# Nanobody variants against thymidylate kinase

The nanobody covers a patch of helices and loops on thymidylate kinase from Streptomyces, where nonpolar side chains lie among charged ones. Every structure and binding outcome here is computed rather than measured.

Target: MIAGRGLLVAIEGPGGVGKSTVTALVARLLGAEGVPVLATREPTDTALGNLARHGTDDYQGEAMACLVAADRFKHGETIQPALERGDVVVCDRYIASSLALQCMDGVDREFVWLLNERQVQPDLTVMVSGDPEVIEARLTARGAHSRYERAEDSSLVECAYFAEAGKFLRGKGHRVLDLDATETPAEEVARLTVAAITRLRKDPTDAGRVDVQPQQPVPGARGATAPVPGAAAGAGARAHGDGAQRGV

Starting nanobody: EVQLVESGGGLVQPGGSLRLSCAASGFRIAVYPMSWVRQAPGKGLEWIGRIYYYGRTNYNPSLESLVTISRDNSKNTLYLQMNSLRAEDTATYYCARSDLLGSPGPGLDGLDVWGQGTTVTVSS

Modelled complex:
Amino acid sequence: MIAGRGLLVAIEGPGGVGKSTVTALVARLLGAEGVPVLATREPTDTALGNLARHGTDDYQGEAMACLVAADRFKHGETIQPALERGDVVVCDRYIASSLALQCMDGVDREFVWLLNERQVQPDLTVMVSGDPEVIEARLTARGAHSRYERAEDSSLVECAYFAEAGKFLRGKGHRVLDLDATETPAEEVARLTVAAITRLRKDPTDAGRVDVQPQQPVPGARGATAPVPGAAAGAGARAHGDGAQRGV
Amino acid sequence: EVQLVESGGGLVQPGGSLRLSCAASGFRIAVYPMSWVRQAPGKGLEWIGRIYYYGRTNYNPSLESLVTISRDNSKNTLYLQMNSLRAEDTATYYCARSDLLGSPGPGLDGLDVWGQGTTVTVSS
């Protein structure tokens, strides 16, 4: 059945969109099919990962970007052997979270990419998106867990930045599967994700056949509406975010 | 329609202070990095600074001690506080929005929407 390297699958999206639930469901479904799976998350539960996770009042901008990148390099020491054994590694937050959240905090996008271009690259990025108002309601009911979630309009802004991160990663040749969770329950999001993983395991060279169509009419996985620039006064100025606290 | 409208300019004496405002419409100021830029008569554009979503600011080092950028997301308004003004601070002051896509660090790159400007004259 499995003759080669496993797959690294990143589950990404704004806080409150249901990433951890989807990650757990994907791992359970794969396990029920006899697929060897490792479920993990970032920042990791190591000393370095916990420093990044809990240090958001102490570390910002480039300092947090470097902390998260270091944690990710260390995490690669667990991920890479699992991939070599043929495991599917399902990771709650990865490179897209750094792009989105660290750019929100004013870190240059090319610097974030420089810190991440030599990391283990995901074979699939699942971008879980939704209506920012629905996501904001979920965060309010749950209680915000970090300064990122407590900030004004956080769901709207995170959705916009995750949509941009997805576009950027596609430009780098990454496979990005956009799944809208506004009206699609986590179980169906997980099922669509497993379908994409199964397709990749059968034919890893089929880059154009990963895009599993949603079973329901949903908006594209752009997340929040990011306005298209109207005038070319200049390209390349980078928005930043501090993304490290929510697993990056 | 996306628009930025600056206000608060005028005549001020050397050593004085002034607060400029930039009202945004057609988009949420909270989403985009926002900048102030100035142009003295007969000179090129000079970037003043930028504010990011979480409130971090980056300033032109030559101006950092003289200026403070802030915003009020509920009013969709960007501010520039200027202190200890000198004759060389006479300029037209613009606010500008950074494009999310490919928005690098400080400088003039990536500014896709500009206001019409407000003129500050520092003169005794």

Numbering runs sequentially along each chain, without an antibody scheme. Residues belong to the nanobody unless labelled as the target's.

## Variant 1: D99E

D99E lengthens an acidic residue in CDR3, the third binding loop, that has no stable target contact. The variant is predicted to bind better than the start and becomes the current lead.

E99 also lacks a stable partner, so its contacts do not explain the gain. The pose shifts: R56 meets target G106, P104 meets target D108, and R28 leaves target L156.

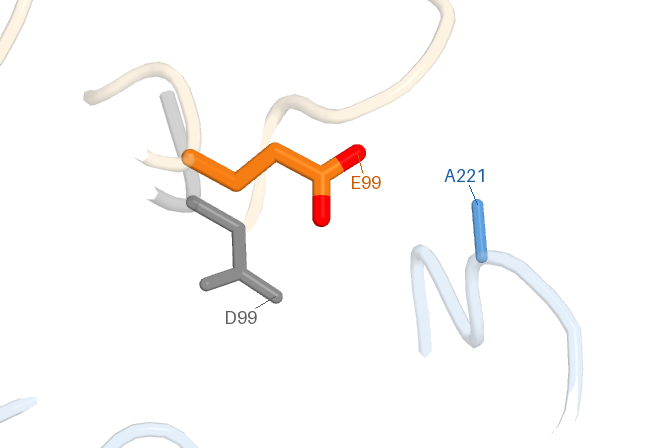
D99E near target A221, with the old binder overlaid on the new pose (old side chain gray, new orange, target blue). Only one of the repeated predictions is pictured each time, with dashes for its possible hydrogen bonds; the discussion ignores those that don't recur across predictions.

## Variant 2: N58D and G102A

N58, in CDR2, has no lasting contact, and G102 grazes target R109. The N58D/G102A pair merits attention for its predicted improvement in binding, and both mutations are kept.

A102 forms a backbone-to-backbone hydrogen bond with target R109, while Y53 loses its bond to the backbone of target S154. Alanine, less flexible than glycine, may steady the loop, although N58D could also contribute.

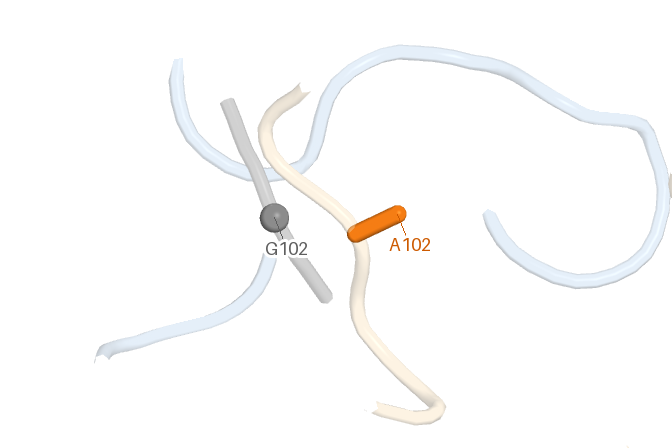
G102A, with no target residue near enough to draw.

## Variant 3: Y52S and G110S

Y52S removes a ring resting on target G106, and G110S alters a position without stable contacts. The variant is predicted to perform worse than the current lead.

S52 only brushes target M104 and G106, and S103 loses its hydrogen bond to target D108. Serine may be too small to replace the ring.

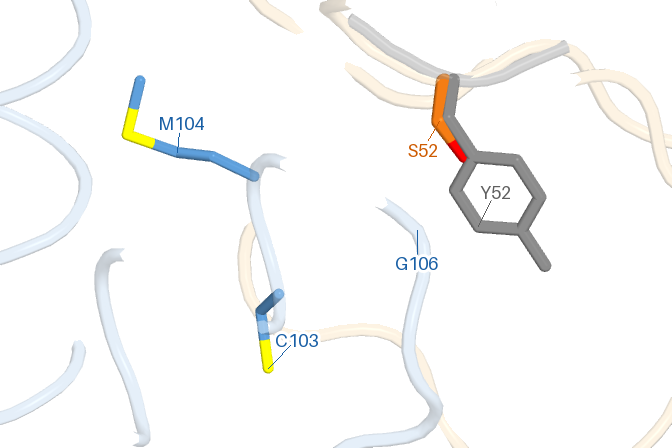
Y52S beside target C103, M104 and G106.

## Variant 4: Y53P and E99D

Y53 lies against target M104, A151 and V157 and hydrogen-bonds to the backbone of target E152. E99 by now forms a salt bridge with target R109. With Y53P and E99D in place, modelled binding falls far below the current lead's.

P53 contacts target V157 and Y161 but has no hydroxyl for the hydrogen bond, and the shorter D99 loses the bridge. Either loss could matter.

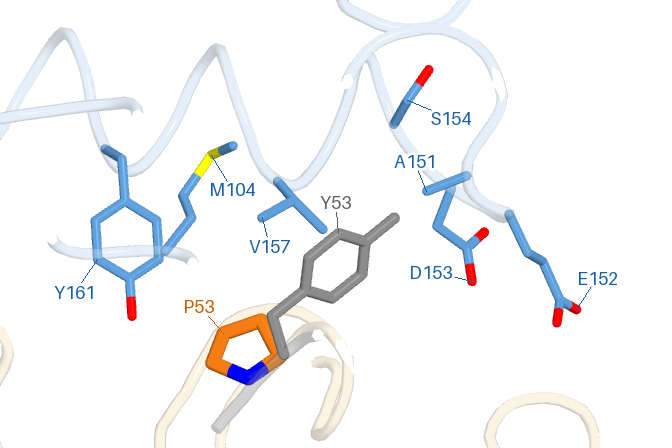
Y53P among target M104, A151, E152, V157 and Y161.

## Variant 5: Y54V and A102Y

Y54 nestles against target M104, D105 and Y148, while A102 bonds to the backbone of target R109. After Y54V and A102Y, predicted affinity is much lower.

V54 reaches only target D105, Y102 loses the backbone bond, and the E99 salt bridge disappears. Too little bulk at 54 and too much at 102 are both plausible causes.

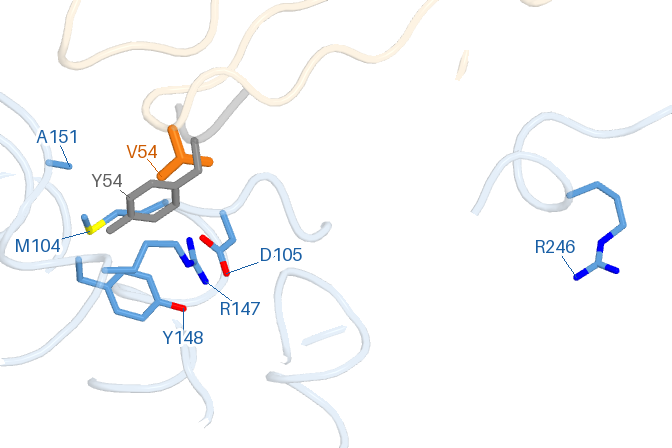
Y54V near target M104, D105 and Y148.

## Variant 6: Y53G and A102M

Y53G removes the ring lying on target M104, A151 and V157, and A102M enlarges the residue bonded to target R109. The computed verdict is weaker binding than the current lead's.

M102 preserves the backbone bond, whereas G53 merely skims target M104. The missing tyrosine is therefore the likelier cause.

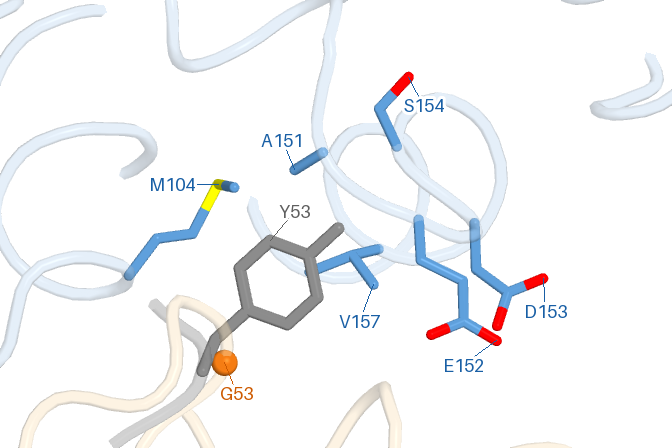
Y53G near target M104, A151, E152 and V157.

## Variant 7: A30T and P104G

A30, in CDR1, has no regular partner, and P104 leans on target D108. Together, A30T and P104G are expected to strengthen binding, and both join the current lead.

T30 lightly touches target E152, D153 and V157, and the G104 backbone hydrogen-bonds to target D108. Unlike proline, glycine has a backbone NH to donate, which may help, but neither mutation is tested alone.

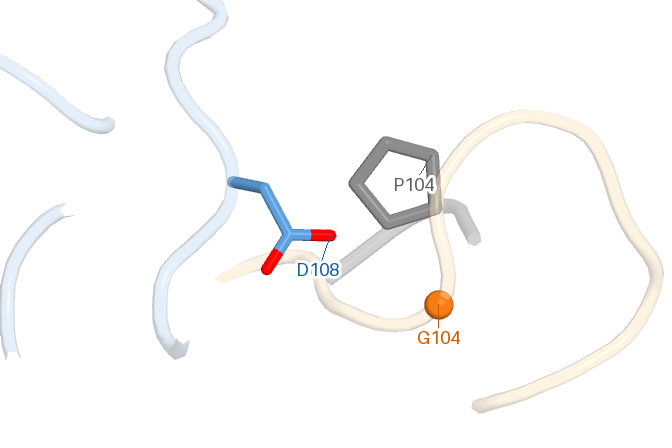
P104G beside target D108.

## Variant 8: V31W and Y53L

V31 contacts target L156 and V157, and its backbone bonds to target Y161. Y53 adds to its packing with bonds to the backbone of target E152 and S154. The V31W/Y53L pair is instructive because it is predicted to impair binding severely.

No reliable pose emerges, so contacts cannot explain the result. Tryptophan may crowd the helix, and leucine lacks tyrosine's hydroxyl.

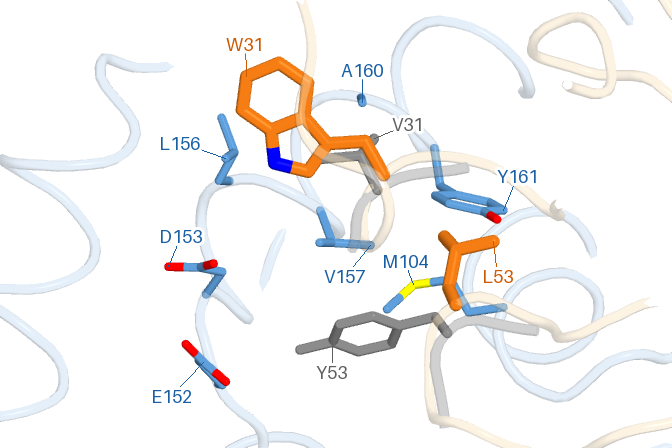
V31W and Y53L overlaid on the earlier design's pose, near target M104, L156, V157 and Y161.

## Variant 9: Y54H and L100Y

Y54H changes the ring against target M104, D105, Y148 and A151, and L100Y enlarges the residue on target A160, Y161 and E164. In the prediction, this variant performs far worse than the current lead.

Y100 retains leucine's contacts. H54 hydrogen-bonds to target D105 but leaves target M104 and A151, and the E99 bridge breaks. Reduced nonpolar packing may contribute, as may added bulk at 100.

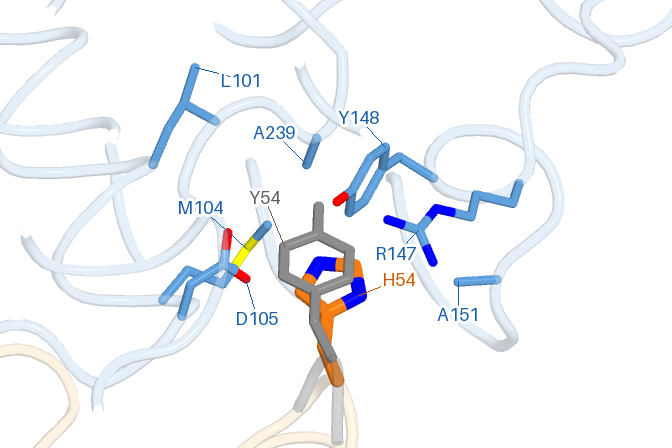
Y54H near target M104, D105, Y148 and A151.

## Variant 10: Y53V and Y54D

Both tyrosines cover target M104 and A151. With Y53V and Y54D in place, the nanobody is expected to bind far more weakly than the current lead.

The pose is too uncertain to assign contacts. Losing both rings probably removes much packing, and target D105 may repel D54.

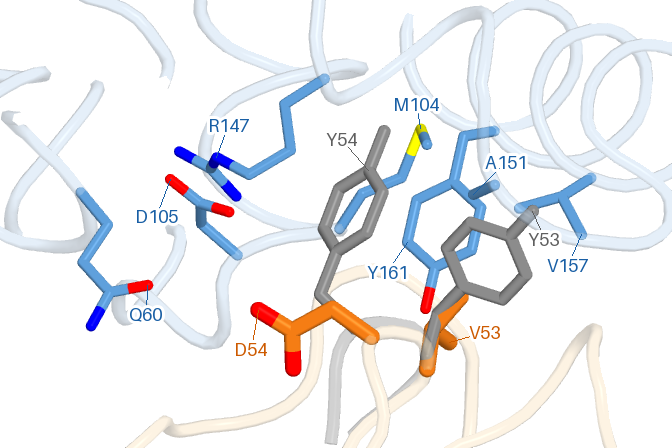
Y53V and Y54D with target M104, D105, A151 and V157.

## Variant 11: R56N and L100M

R56 forms a salt bridge with target E62 and touches target G106. L100 sits on target A160, Y161 and E164. After R56N and L100M, predicted affinity is about the same, so the current lead stands.

N56 hydrogen-bonds to the backbone of target D105, perhaps offsetting the lost bridge. The similarly nonpolar M100 keeps leucine's packing, though not its backbone bond to target Y161.

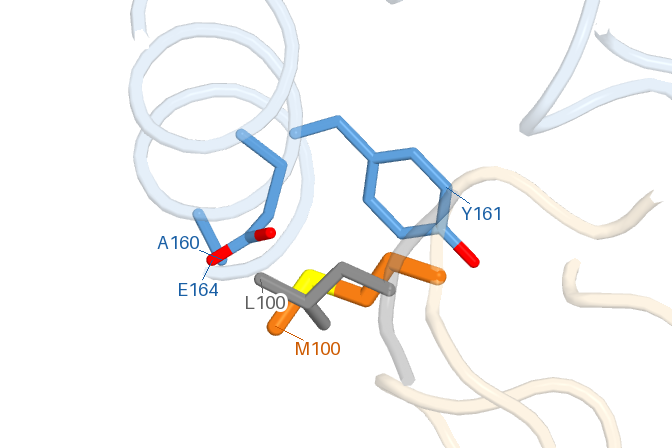
L100M against target A160, Y161 and E164.

## Variant 12: G105I and D109G

G105I replaces a glycine whose backbone bonds to target D108, and D109G removes a side chain grazing target G223. Computed binding is essentially unchanged, and neither mutation is kept.

Neither new residue holds a target contact, which suggests that the old contacts contribute little.

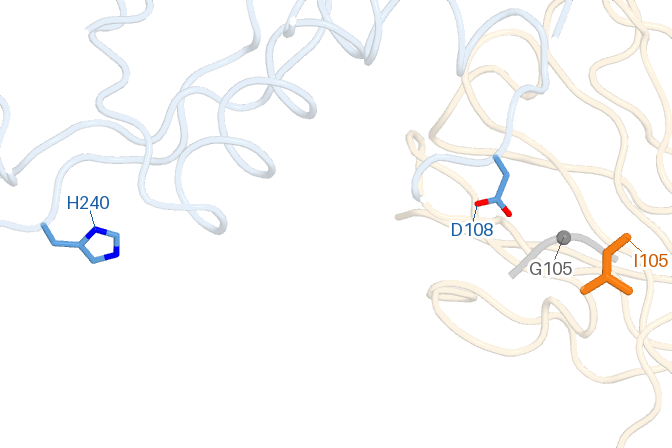
G105I near target D108 and H240.

## Variant 13: Y54K and E99N

Y54 covers target M104, D105, Y148 and A151, and E99 pairs with target R109. Together, Y54K and E99N are predicted to impair binding.

K54 forms a salt bridge with target D105 but gives up the ring's other partners, and neutral N99 loses its bridge. One new charge pair apparently cannot repay these losses.

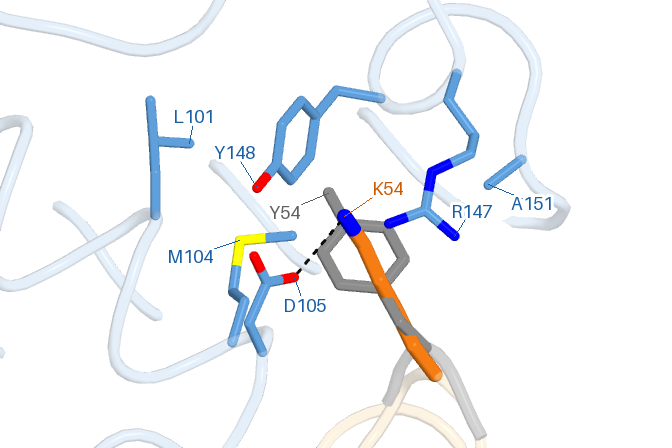
Y54K near target M104, D105, Y148 and A151.

## Variant 14: Y54M and L100H

Y54M replaces the same ring, and L100H puts a polar residue where leucine meets target A160, Y161 and E164. The pair deserves a look because it weakens predicted binding.

M54 keeps all the ring's partners and adds target R147, but H100 barely reaches target E164, and the E99 bridge is lost. This points toward position 100 without clearing methionine.

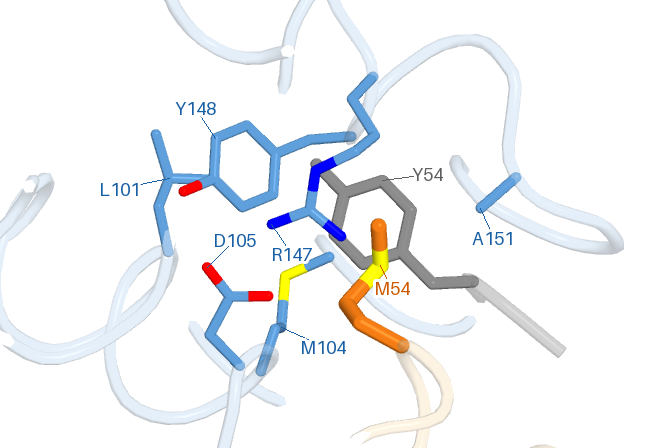
Y54M among target M104, D105, R147, Y148 and A151.

## Variant 15: Y54R and R56L

Y54R replaces the ring beside target M104 and D105, and R56L removes the partner of target E62. The modelled variant binds less well than the current lead.

R54 trades packing for a salt bridge with target D105, which L56 only grazes. R28 also loses its bridge to target D153. Again, charge seems a poor substitute for broad contact.

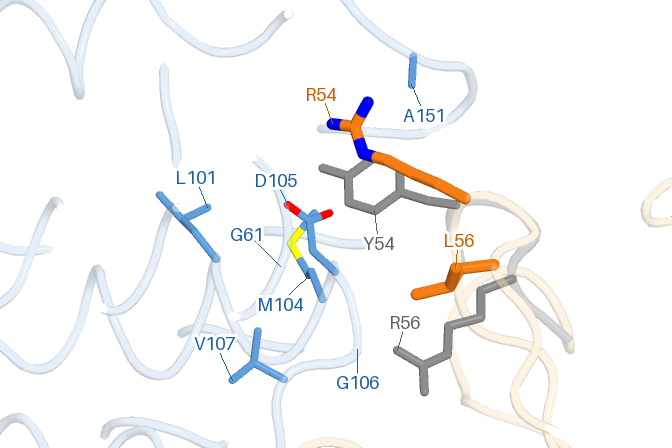
Y54R and R56L near target M104, D105 and G106.

## Variant 16: A102V and P106S

A102 bonds to the backbone of target R109, and P106 has no stable contact. With A102V and P106S in place, the nanobody is predicted to outbind the current lead, and both are kept.

V102 retains the bond, S106 brushes target G234, and V31 loses its backbone bond to target Y161. These contacts leave the gain unexplained.

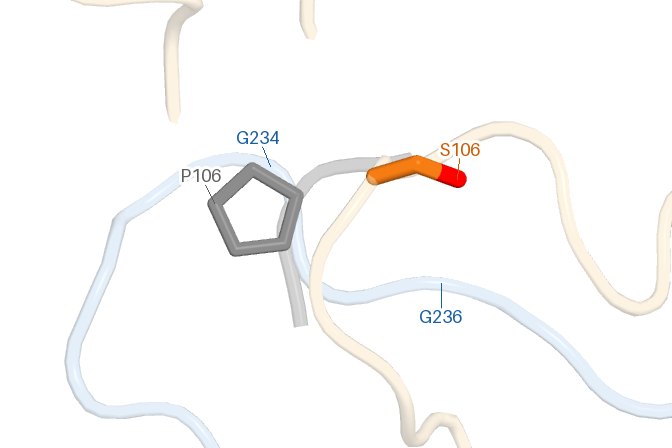
P106S near target G234 and G236, with the old binder overlaid on the new pose.

## The final design and the target's preferences

Variant 16 is the best overall, with a confidently modelled interface and far better predicted binding than the start. It carries A30T, N58D, D99E, G102V, P104G and P106S.

Final nanobody: EVQLVESGGGLVQPGGSLRLSCAASGFRITVYPMSWVRQAPGKGLEWIGRIYYYGRTDYNPSLESLVTISRDNSKNTLYLQMNSLRAEDTATYYCARSELLVSGGSGLDGLDVWGQGTTVTVSS

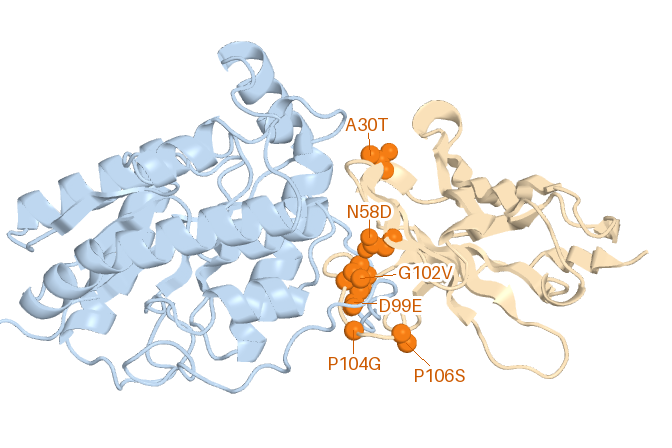
The final complex, with the target pale blue, the nanobody pale orange and side chains that differ from the start as orange spheres.

The predictions favor tyrosines at 52, 53 and 54, covering target G106, M104, Y148, A151 and V157, with Y53 also bonding to the target backbone. Moderately sized nonpolar residues suit the neighboring helix: valine at 31 and leucine or methionine at 100, with L101 packed alongside. Salt bridges join R28 to target D153, E99 to target R109 and R56 to target E62, though the last appears replaceable.

In CDR3, the predictions favor backbone hydrogen bonds to target R109 and D108, through alanine or valine at 102 and glycine at 104. They disfavor replacing the CDR2 tyrosines, even for a salt bridge, shortening E99, or placing rings at 31, 100 or 102. Because nearly all mutations come in pairs, these preferences for single positions remain inferences.